User: How does a nanobody grip a site where greasy side chains lie among acidic residues, hydroxyls and exposed backbone? The target is an SMI1/KNR4 family protein from Gammaproteobacteria.

Target sequence: MAQPKIFALHKLTFNDSYPGLDATIIESMLPSKFKGREHFINFYSRYNGGYFDGGAFIYRDLFYKITTRDPNLFEIESFHYIETPGILQHPRHLSITEVINNKKISYPRNPELFQNNIPFAGNCGDNDFWLDTVTGSVKYTAMEDDIGPNNAILVAPSFLDFYTQIQGSRRN

Starting nanobody: QLQLVESGGGLVQAGGSMRLSCAASRNIHLTPEGWHRQAPGKQRELVAKIGPIGTEYADSVKGRFTISRDNTKNTVYLQMNSLKVEDTAVYYCAAVSLDDGKTYWGQGTQVTVSS

Computed backbone of the complex, before any changes:
């Protein structure tokens, strides 16, 4: 399966995408309106999830003014796939539905997180990247703490900004 | 061929509660479903939507209405609390079939909130 041209340009190796879904089906699974909605649909209509071999990194200081004590570097392992009938379970990455179900069981105290946020990506530490369907921003939650609104770190202002700025190597 | 059967509508006083049910003829585990309503003289509007990857509520019902799903019964529920006269409408259940991407609608159930 080919990968996005921008991923190749950024020296990423993105493998194991399921075929893109019909845009109408993706649209039906999302809230009616949020900032940048069209970019999420467009991505999943071409690449239904996928796994980064060789590493994937993003720096939030591309978007936000942060101090040296603030978290800056975030590693991405995979984009979670949208599960539909007939998709076989993948050995290396999870569906969005699996992630939601697992997190609801593990963190029942913050049900509102799941109301306005889609966990579309993760890393090897069982941490998640969420698309905020109110603001359109990408947020990150760490597994170490109780998952909820107070644990989320802004990573990028939009899905488009997020995926187009992932890099295949750390800064020198 | 997806069929949706609504139940639970009726007359209720303002401030009251009511629960609508939408039974599906097929497994709805991965199916996006929702409730819409149409008040007299108005366009049909989304009330609440539930799918495998998220939920949505209209601003006018947030905090008062709750959508939920019981996959073992192939049923979607709309719990309506703190009902207002302006909630009076015909409520329709809808689901999007993953086989063809088409939206299927129930027959509608009348909800009337009296003051």
């Amino acid at each position: 399966m080919a990968q996005p041209k921008i991923f190749a340009l950024h020296k990423l190796t993105f493998n194991d995408s399921y075929p893109g879904l019909d845009a109408t089906i993706i649209e039906s699974m999302l809230p009616s309106k949020f900032k940048g909605r069209e970019h999420f649909i467009n991505f999943y209509s071409r690449y239904n999830g996928g796994y980064f071999d060789g590493g994937a990194f993003i720096y939030r200081d591309l978007f936000y003014k942060i101090t040296t004590r603030d978290p800056n570097l975030f590693e991405i392992e995979s984009f979670h796939y949208i599960e539909t009938p007939g998709i076989l379970q993948h050995p290396r990455h999870l569906s969005i539905t699996e992630v939601i179900n697992n997190k609801k069981i593990s963190y029942p105290r913050n049900p509102e997180l799941f109301q306005n946020n889609i966990p579309f990506a993760g890393n090897c530490g069982d941490n998640d990247f969420w698309l905020d369907t109110v603001t359109g921003s990408v947020k990150y939650t760490a597994m170490e703490d109780d998952i909820g609104p107070n644990n989320a770190i802004l990573v990028a202002p939009s899905f488009l900004d997020f995926y187009t700025q992932i890099q295949g190597s750390r800064r020198n | 061929q997806l069929q949706l059967v609504e139940s639970g509508g009726g007359l209720v006083q303002a401030g009251g509660s009511m629960r609508l049910s939408c039974a599906a003829s097929r497994n709805i585990h991965l199916t996006p479903e929702g409730w819409h309503r149409q008040a007299p003289g108005k366009q049909r509007e989304l009330v609440a939507k539930i799918g495998p990857i998220g939920t949505e509520y209209a601003d006018s019902v947030k905090g008062r209405f709750t959508i939920s799903r019981d996959n073992t019964k192939n049923t979607v529920y709309l719990q309506m609390n703190s009902l207002k006269v302006e909630d009076t409408a015909v409520y329709y259940c809808a689901a999007v079939s993953l086989d063809d991407g088409k939206t299927y609608w129930g027959q509608g159930t009348q909800v009337t909130v009296s003051s």

Model: It has to cover nonpolar surface while finding partners for the polar groups it takes out of water. All structures here are computed, and every statement about binding is derived from them, with nothing measured. Numbering is sequential along each chain, not an antibody scheme.

User: With the start as the incumbent, the best design so far, what does E56R do?

Model: Predicted binding is much weaker. In the binder's CDR2, Glu56 lies against target Pro31 and Ser32, hydrogen bonding to the serine's side chain and backbone. Arginine cannot accept hydrogen bonds as a carboxylate does, which may be the cause, but this design has no reliable pose to inspect.

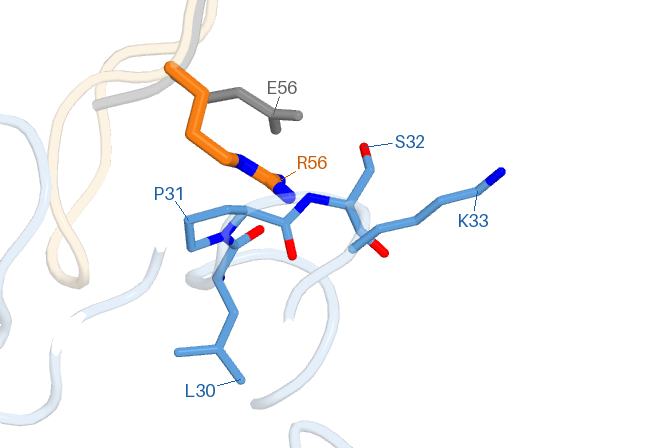
E56R overlaid on the incumbent's pose near target Pro31 and Ser32, with the old side chain gray, the new one orange and target residues blue. The close-ups each come from a single predicted structure, whose polar contacts are dashed; the description keeps to bonds found in a majority of the models.

User: What about K49R/G101S?

Model: Predicted binding is about the same, so the incumbent stays. Binder Lys49, in CDR2, hydrogen bonds to the backbone of target Ser28 and Leu30, which arginine only grazes. In CDR3, Ser101 makes as little contact as glycine. Binder Pro52 gains a backbone hydrogen bond to target Thr97, while binder Leu98 leaves target Met29, so the changes may offset each other.

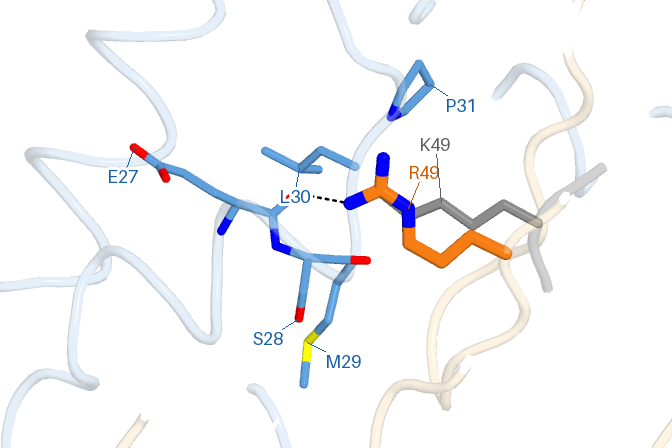
K49R beside target Glu27, Ser28 and Leu30.

User: How does I53V fare?

Model: It brings a predicted loss. Ile53 in the binder's CDR2 rests on target Met29 and Ile96, whereas valine rests on target Ile118. Binder Pro32 and Leu98 also lose Met29, and binder Leu30 loses target Pro85. Removing one carbon seems to loosen a whole hydrophobic cluster.

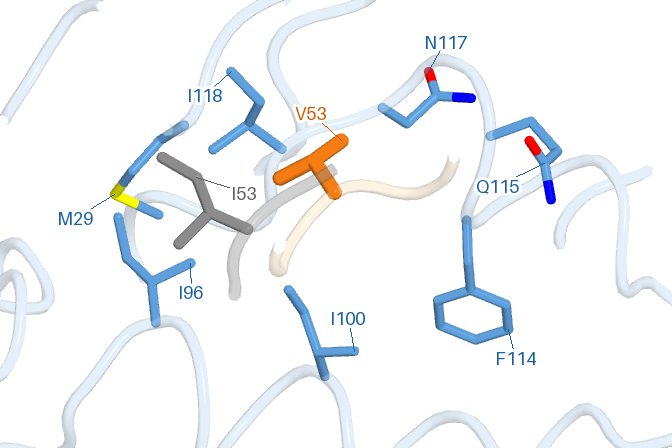
I53V among target Met29, Ile96, Ile100 and Ile118.

User: And G101A?

Model: Predicted binding is stronger, and this design becomes the incumbent. Binder Gly101 merely brushes target Thr24 and Ile25, while alanine settles against target Asp22 and Ile25. The added methyl probably fills a small gap, outweighing the contact that binder Leu98 loses with target Met29.

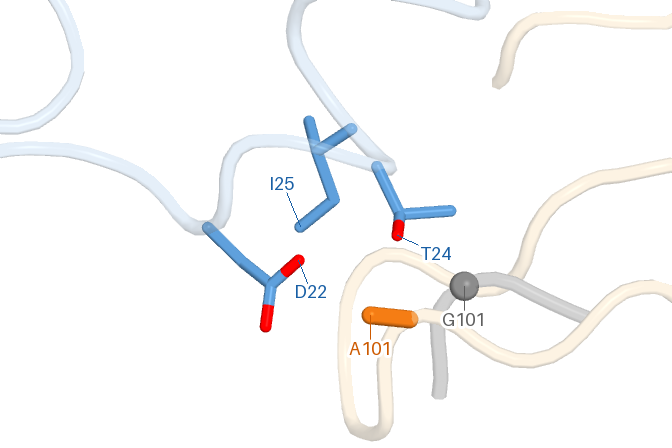
G101A next to target Asp22, Thr24 and Ile25.

User: What comes of H29S/E33V?

Model: A predicted gain, so both edits join Ala101 in the incumbent. Neither CDR1 position touches the target steadily, before or after, so their own contacts do not explain it. Elsewhere, binder Val96 now reaches target Ile25, and binder Leu98 reaches target Thr84. The loops may be seated differently, but neither edit can be credited alone.

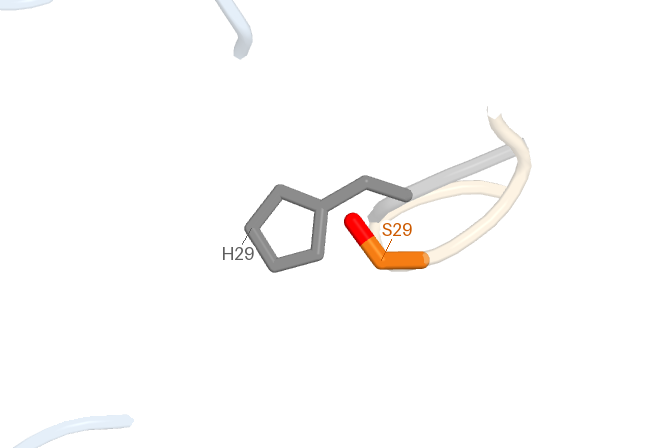
H29S, with no target residue close enough to be drawn.

User: What happens with P32L/K49Y?

Model: The predicted loss is large. Binder Pro32, in CDR1, sits on target Ser28 and Met29, and binder Lys49 bonds to the backbone of target Glu27, Ser28 and Leu30. The edited design cannot be placed with confidence. Bulkier residues might crowd this stretch, though the two effects cannot be separated.

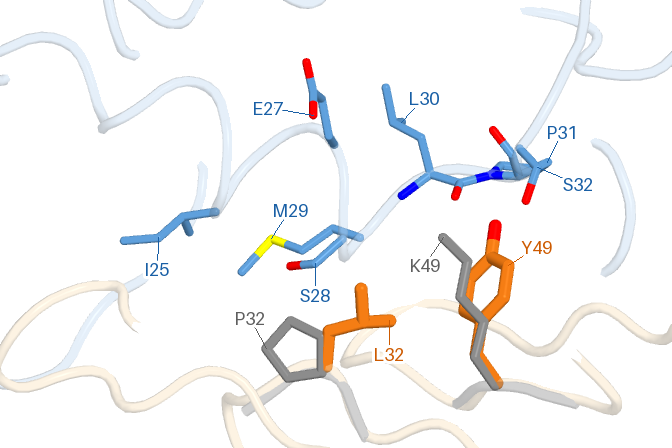
P32L/K49Y overlaid on the incumbent's pose near target Glu27, Ser28, Met29 and Leu30.

User: And with L30W/L98G?

Model: Predicted binding is far weaker, again without a trustworthy pose. In the incumbent, CDR1 Leu30 covers the target loop of Glu83, Thr84 and Pro85, while CDR3 Leu98 spans target Ile25, Thr84 and Pro85. Glycine removes that bridging side chain and tryptophan may fit poorly; either could be responsible.

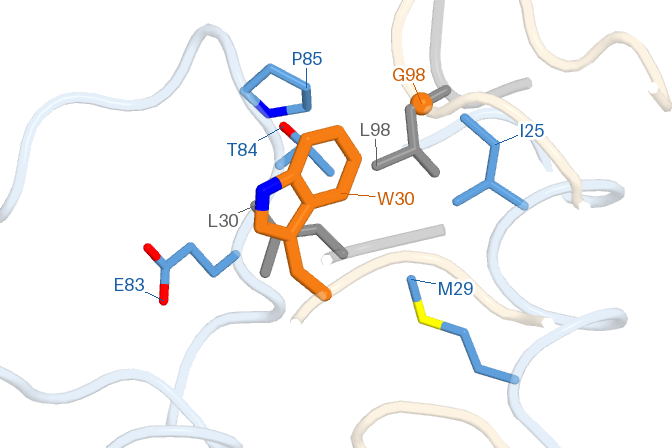
L30W/L98G near target Ile25, Glu83, Thr84 and Pro85.

User: How does V96S/L98H compare?

Model: It gives a large predicted loss. In CDR3, Val96 presses on target Ile25 and Ser28, but serine scarcely reaches Ser28. Binder His98 keeps leucine's partners. Binder Ala101 loses target Asp22 and Ile25, and binder Lys49 loses its bond to target Glu27. Polar side chains plausibly suit the surface around Ile25 less well, even where they touch it.

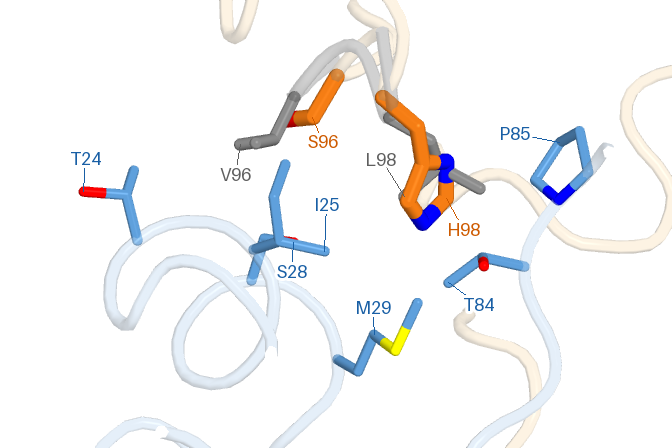
V96S/L98H near target Ile25, Ser28, Thr84 and Pro85.

User: What does G54I do?

Model: It strengthens predicted binding and is carried into the incumbent. Gly54 in CDR2 has no lasting contact, whereas isoleucine lies against target Leu30 and Pro31. Binder Pro52 also picks up target Thr97 and binder Leu98 regains target Met29, although binder Lys49 gives up its bond to target Glu27. Covering more nonpolar loop surface is the likely benefit.

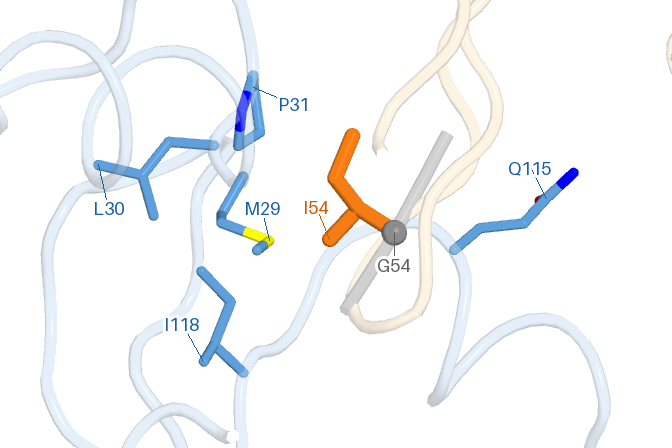
G54I beside target Met29, Leu30 and Pro31.

User: What about L30K on the binder?

Model: Predicted binding is essentially unchanged, and the incumbent keeps leucine. Lysine still lies along target Glu83 and forms a salt bridge with it, but lets go of target Thr84 and Pro85. Binder Lys49 recovers its backbone bond to target Glu27. The new polar contacts appear to repay the lost packing and no more.

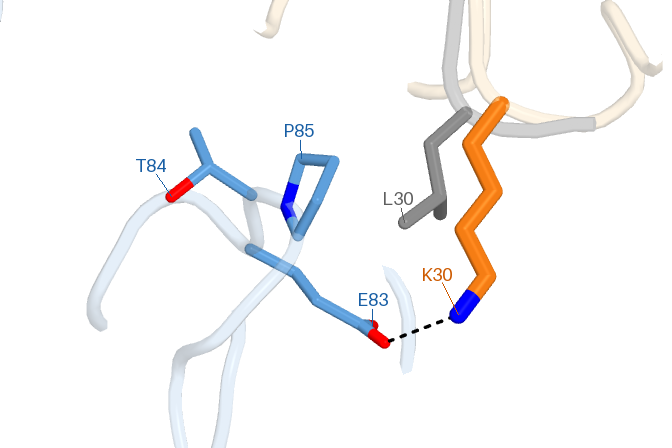
L30K against target Glu83, Thr84 and Pro85.

User: And K49H?

Model: Here predicted binding is weaker. Binder Lys49 bonds to the backbone of both target Ser28 and Leu30, while histidine holds only Ser28, perhaps because it is shorter. Packing is also lost between binder Glu56 and target Ser32, and between binder Val96 and target Thr24.

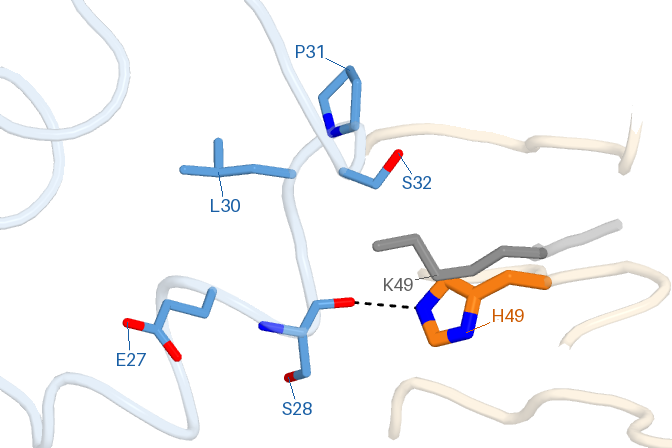
K49H near target Ser28, Leu30 and Ser32.

User: Where does P32W/V96M land?

Model: At a large predicted loss. Both new side chains still meet target Ser28, but Trp32 lacks proline's contact with target Met29, and Met96 lacks valine's with target Thr24 and Ile25. Binder Pro52, Ile54 and Leu98 shed contacts too. Larger residues touching less suggests that one or both prop the interface open.

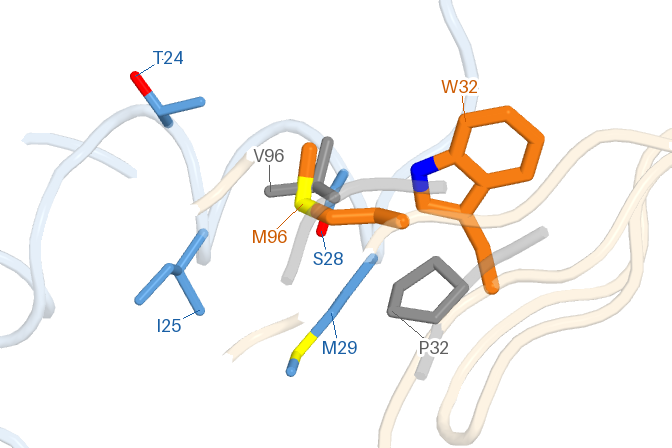
P32W/V96M along target Thr24, Ile25, Ser28 and Met29.

User: What is the effect of K49E/S97M?

Model: Predicted binding becomes much weaker. Binder Glu49 only skims target Ser28, and lysine's backbone bonds are gone. In CDR3, Ser97 hardly touches target Ile25, and methionine finds no steady partner. Binder Glu56 and Val96 also lose packing. A carboxylate facing backbone carbonyls is a plausible cause, but S97M may contribute.

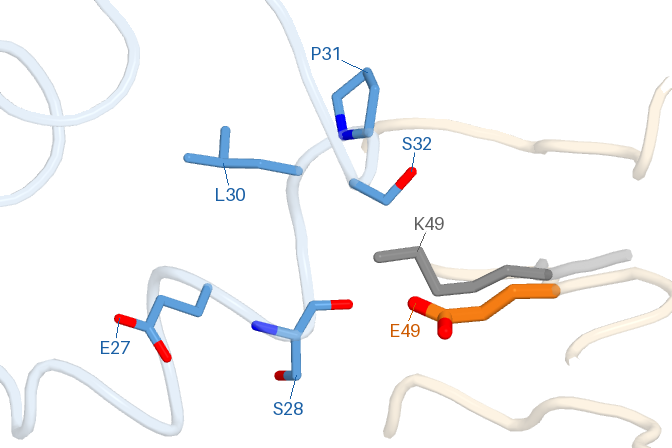
K49E near target Glu27, Ser28 and Leu30.

User: How about E56G?

Model: The result is a predicted loss. Glycine keeps neither the packing of binder Glu56 on target Pro31 and Ser32 nor its hydrogen bonds, and binder Ile54, Val96 and Leu98 lose contacts as well. Taken with E56R, this suggests that the glutamate helps anchor the nanobody on this loop.

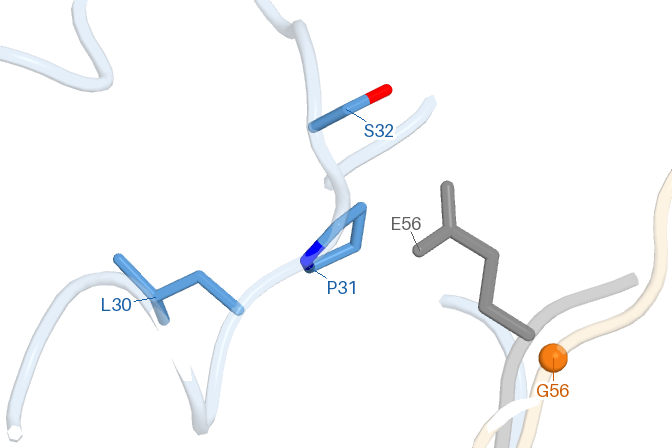
E56G beside target Leu30, Pro31 and Ser32.

User: And K49L?

Model: It weakens predicted binding. Leucine's side chain cannot donate hydrogen bonds, and it makes only glancing contact with target Ser28 and Leu30, where lysine bonds. Binder Pro52, Glu56 and Leu98 lose some packing. Arginine also loses these bonds, yet holds level alongside G101S in an earlier design, so length and positive charge may matter too.

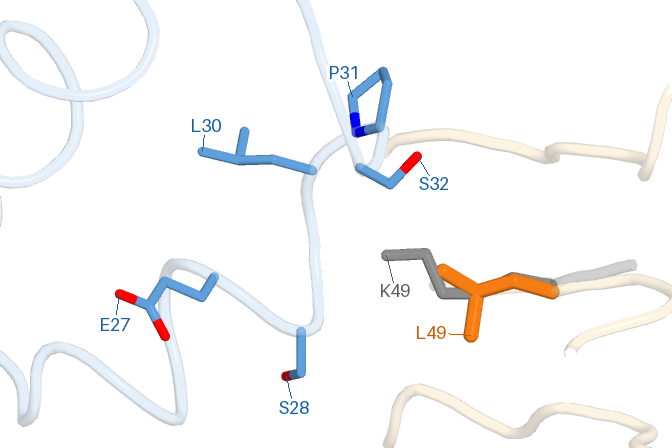
K49L facing target Ser28, Leu30 and Pro31.

User: What does I53W/L98W give?

Model: No clear change in predicted binding, so the incumbent stands. Binder Trp53 retains target Met29, Ile96, Ile100 and Ile118, adds target Leu30, Phe40 and Ile82, and hydrogen bonds to target Thr97. Binder Trp98 adds target Leu21 to leucine's partners. However, binder Pro52 loses Thr97, and binder Ile54 trades target Leu30 for Asn116. There seems to be room for large rings, but the added contacts bring no net advantage.

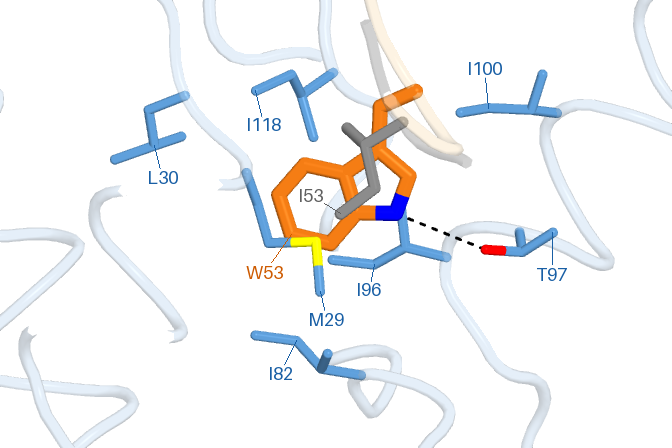
I53W among target Met29, Ile82, Ile96, Thr97 and Ile118.

User: What about V96T?

Model: Predicted binding stays about level, and valine is retained. Binder Val96 touches target Thr24, Ile25 and Ser28, while threonine keeps only Ser28. Its similar size and branched shape may be why the rest of the interface is undisturbed.

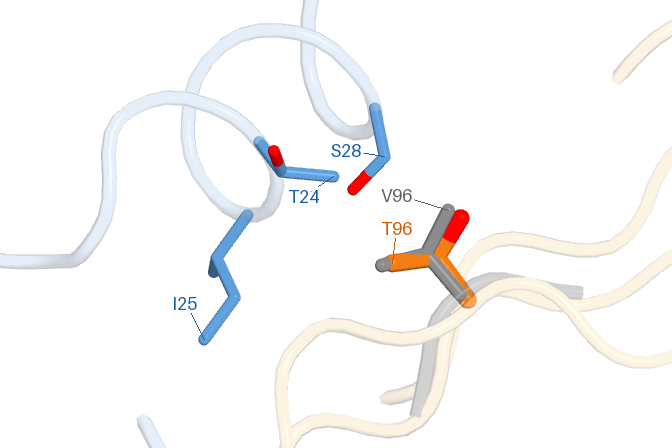
V96T next to target Thr24, Ile25 and Ser28.

User: Which design ranks highest overall?

Model: The one carrying H29S/E33V/G54I/G101A. Its predicted binding is much stronger than the start's, and its interface is modelled with confidence.

Its sequence: QLQLVESGGGLVQAGGSMRLSCAASRNISLTPVGWHRQAPGKQRELVAKIGPIITEYADSVKGRFTISRDNTKNTVYLQMNSLKVEDTAVYYCAAVSLDDAKTYWGQGTQVTVSS

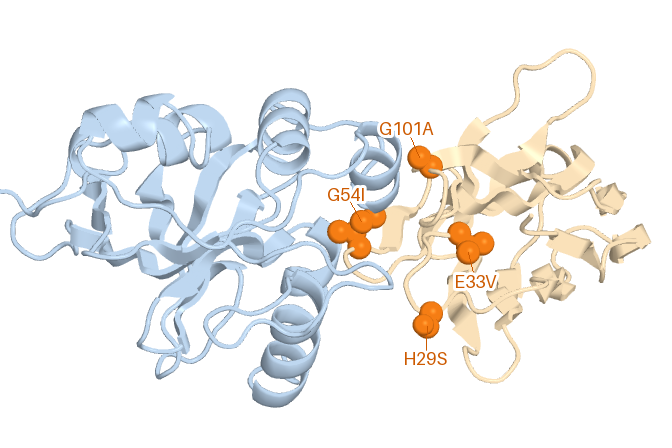
The whole final complex, with the target pale blue, the binder pale orange and side chains that differ from the start as orange spheres.

User: So what does this target want from a binder?

Model: The predictions favor nonpolar cover around target Ile25 and Met29, supplied by compact binder Pro32, Val96 and Ala101 together with Pro52, Ile53 and Leu98. Binder Ile54 extends it over target Leu30 and Pro31. For polar anchors, they favor a long, positive side chain at binder position 49, facing the backbone of target Ser28 and Leu30, and glutamate at binder position 56 for target Ser32. Binder Ser29 and Val33 are favored as a pair, without steady contact.

On the binder, lysine for Leu30, threonine at 96 and paired tryptophans at 53 and 98 are tolerated without predicted gain. The predictions argue against shortening Ile53, removing the Glu56 carboxylate, or putting shorter, uncharged residues at 49. Less certainly, because the evidence comes from combined edits, they disfavor an acid at 49, bulk at 32 and 96, and stripping hydrophobic side chains from CDR3.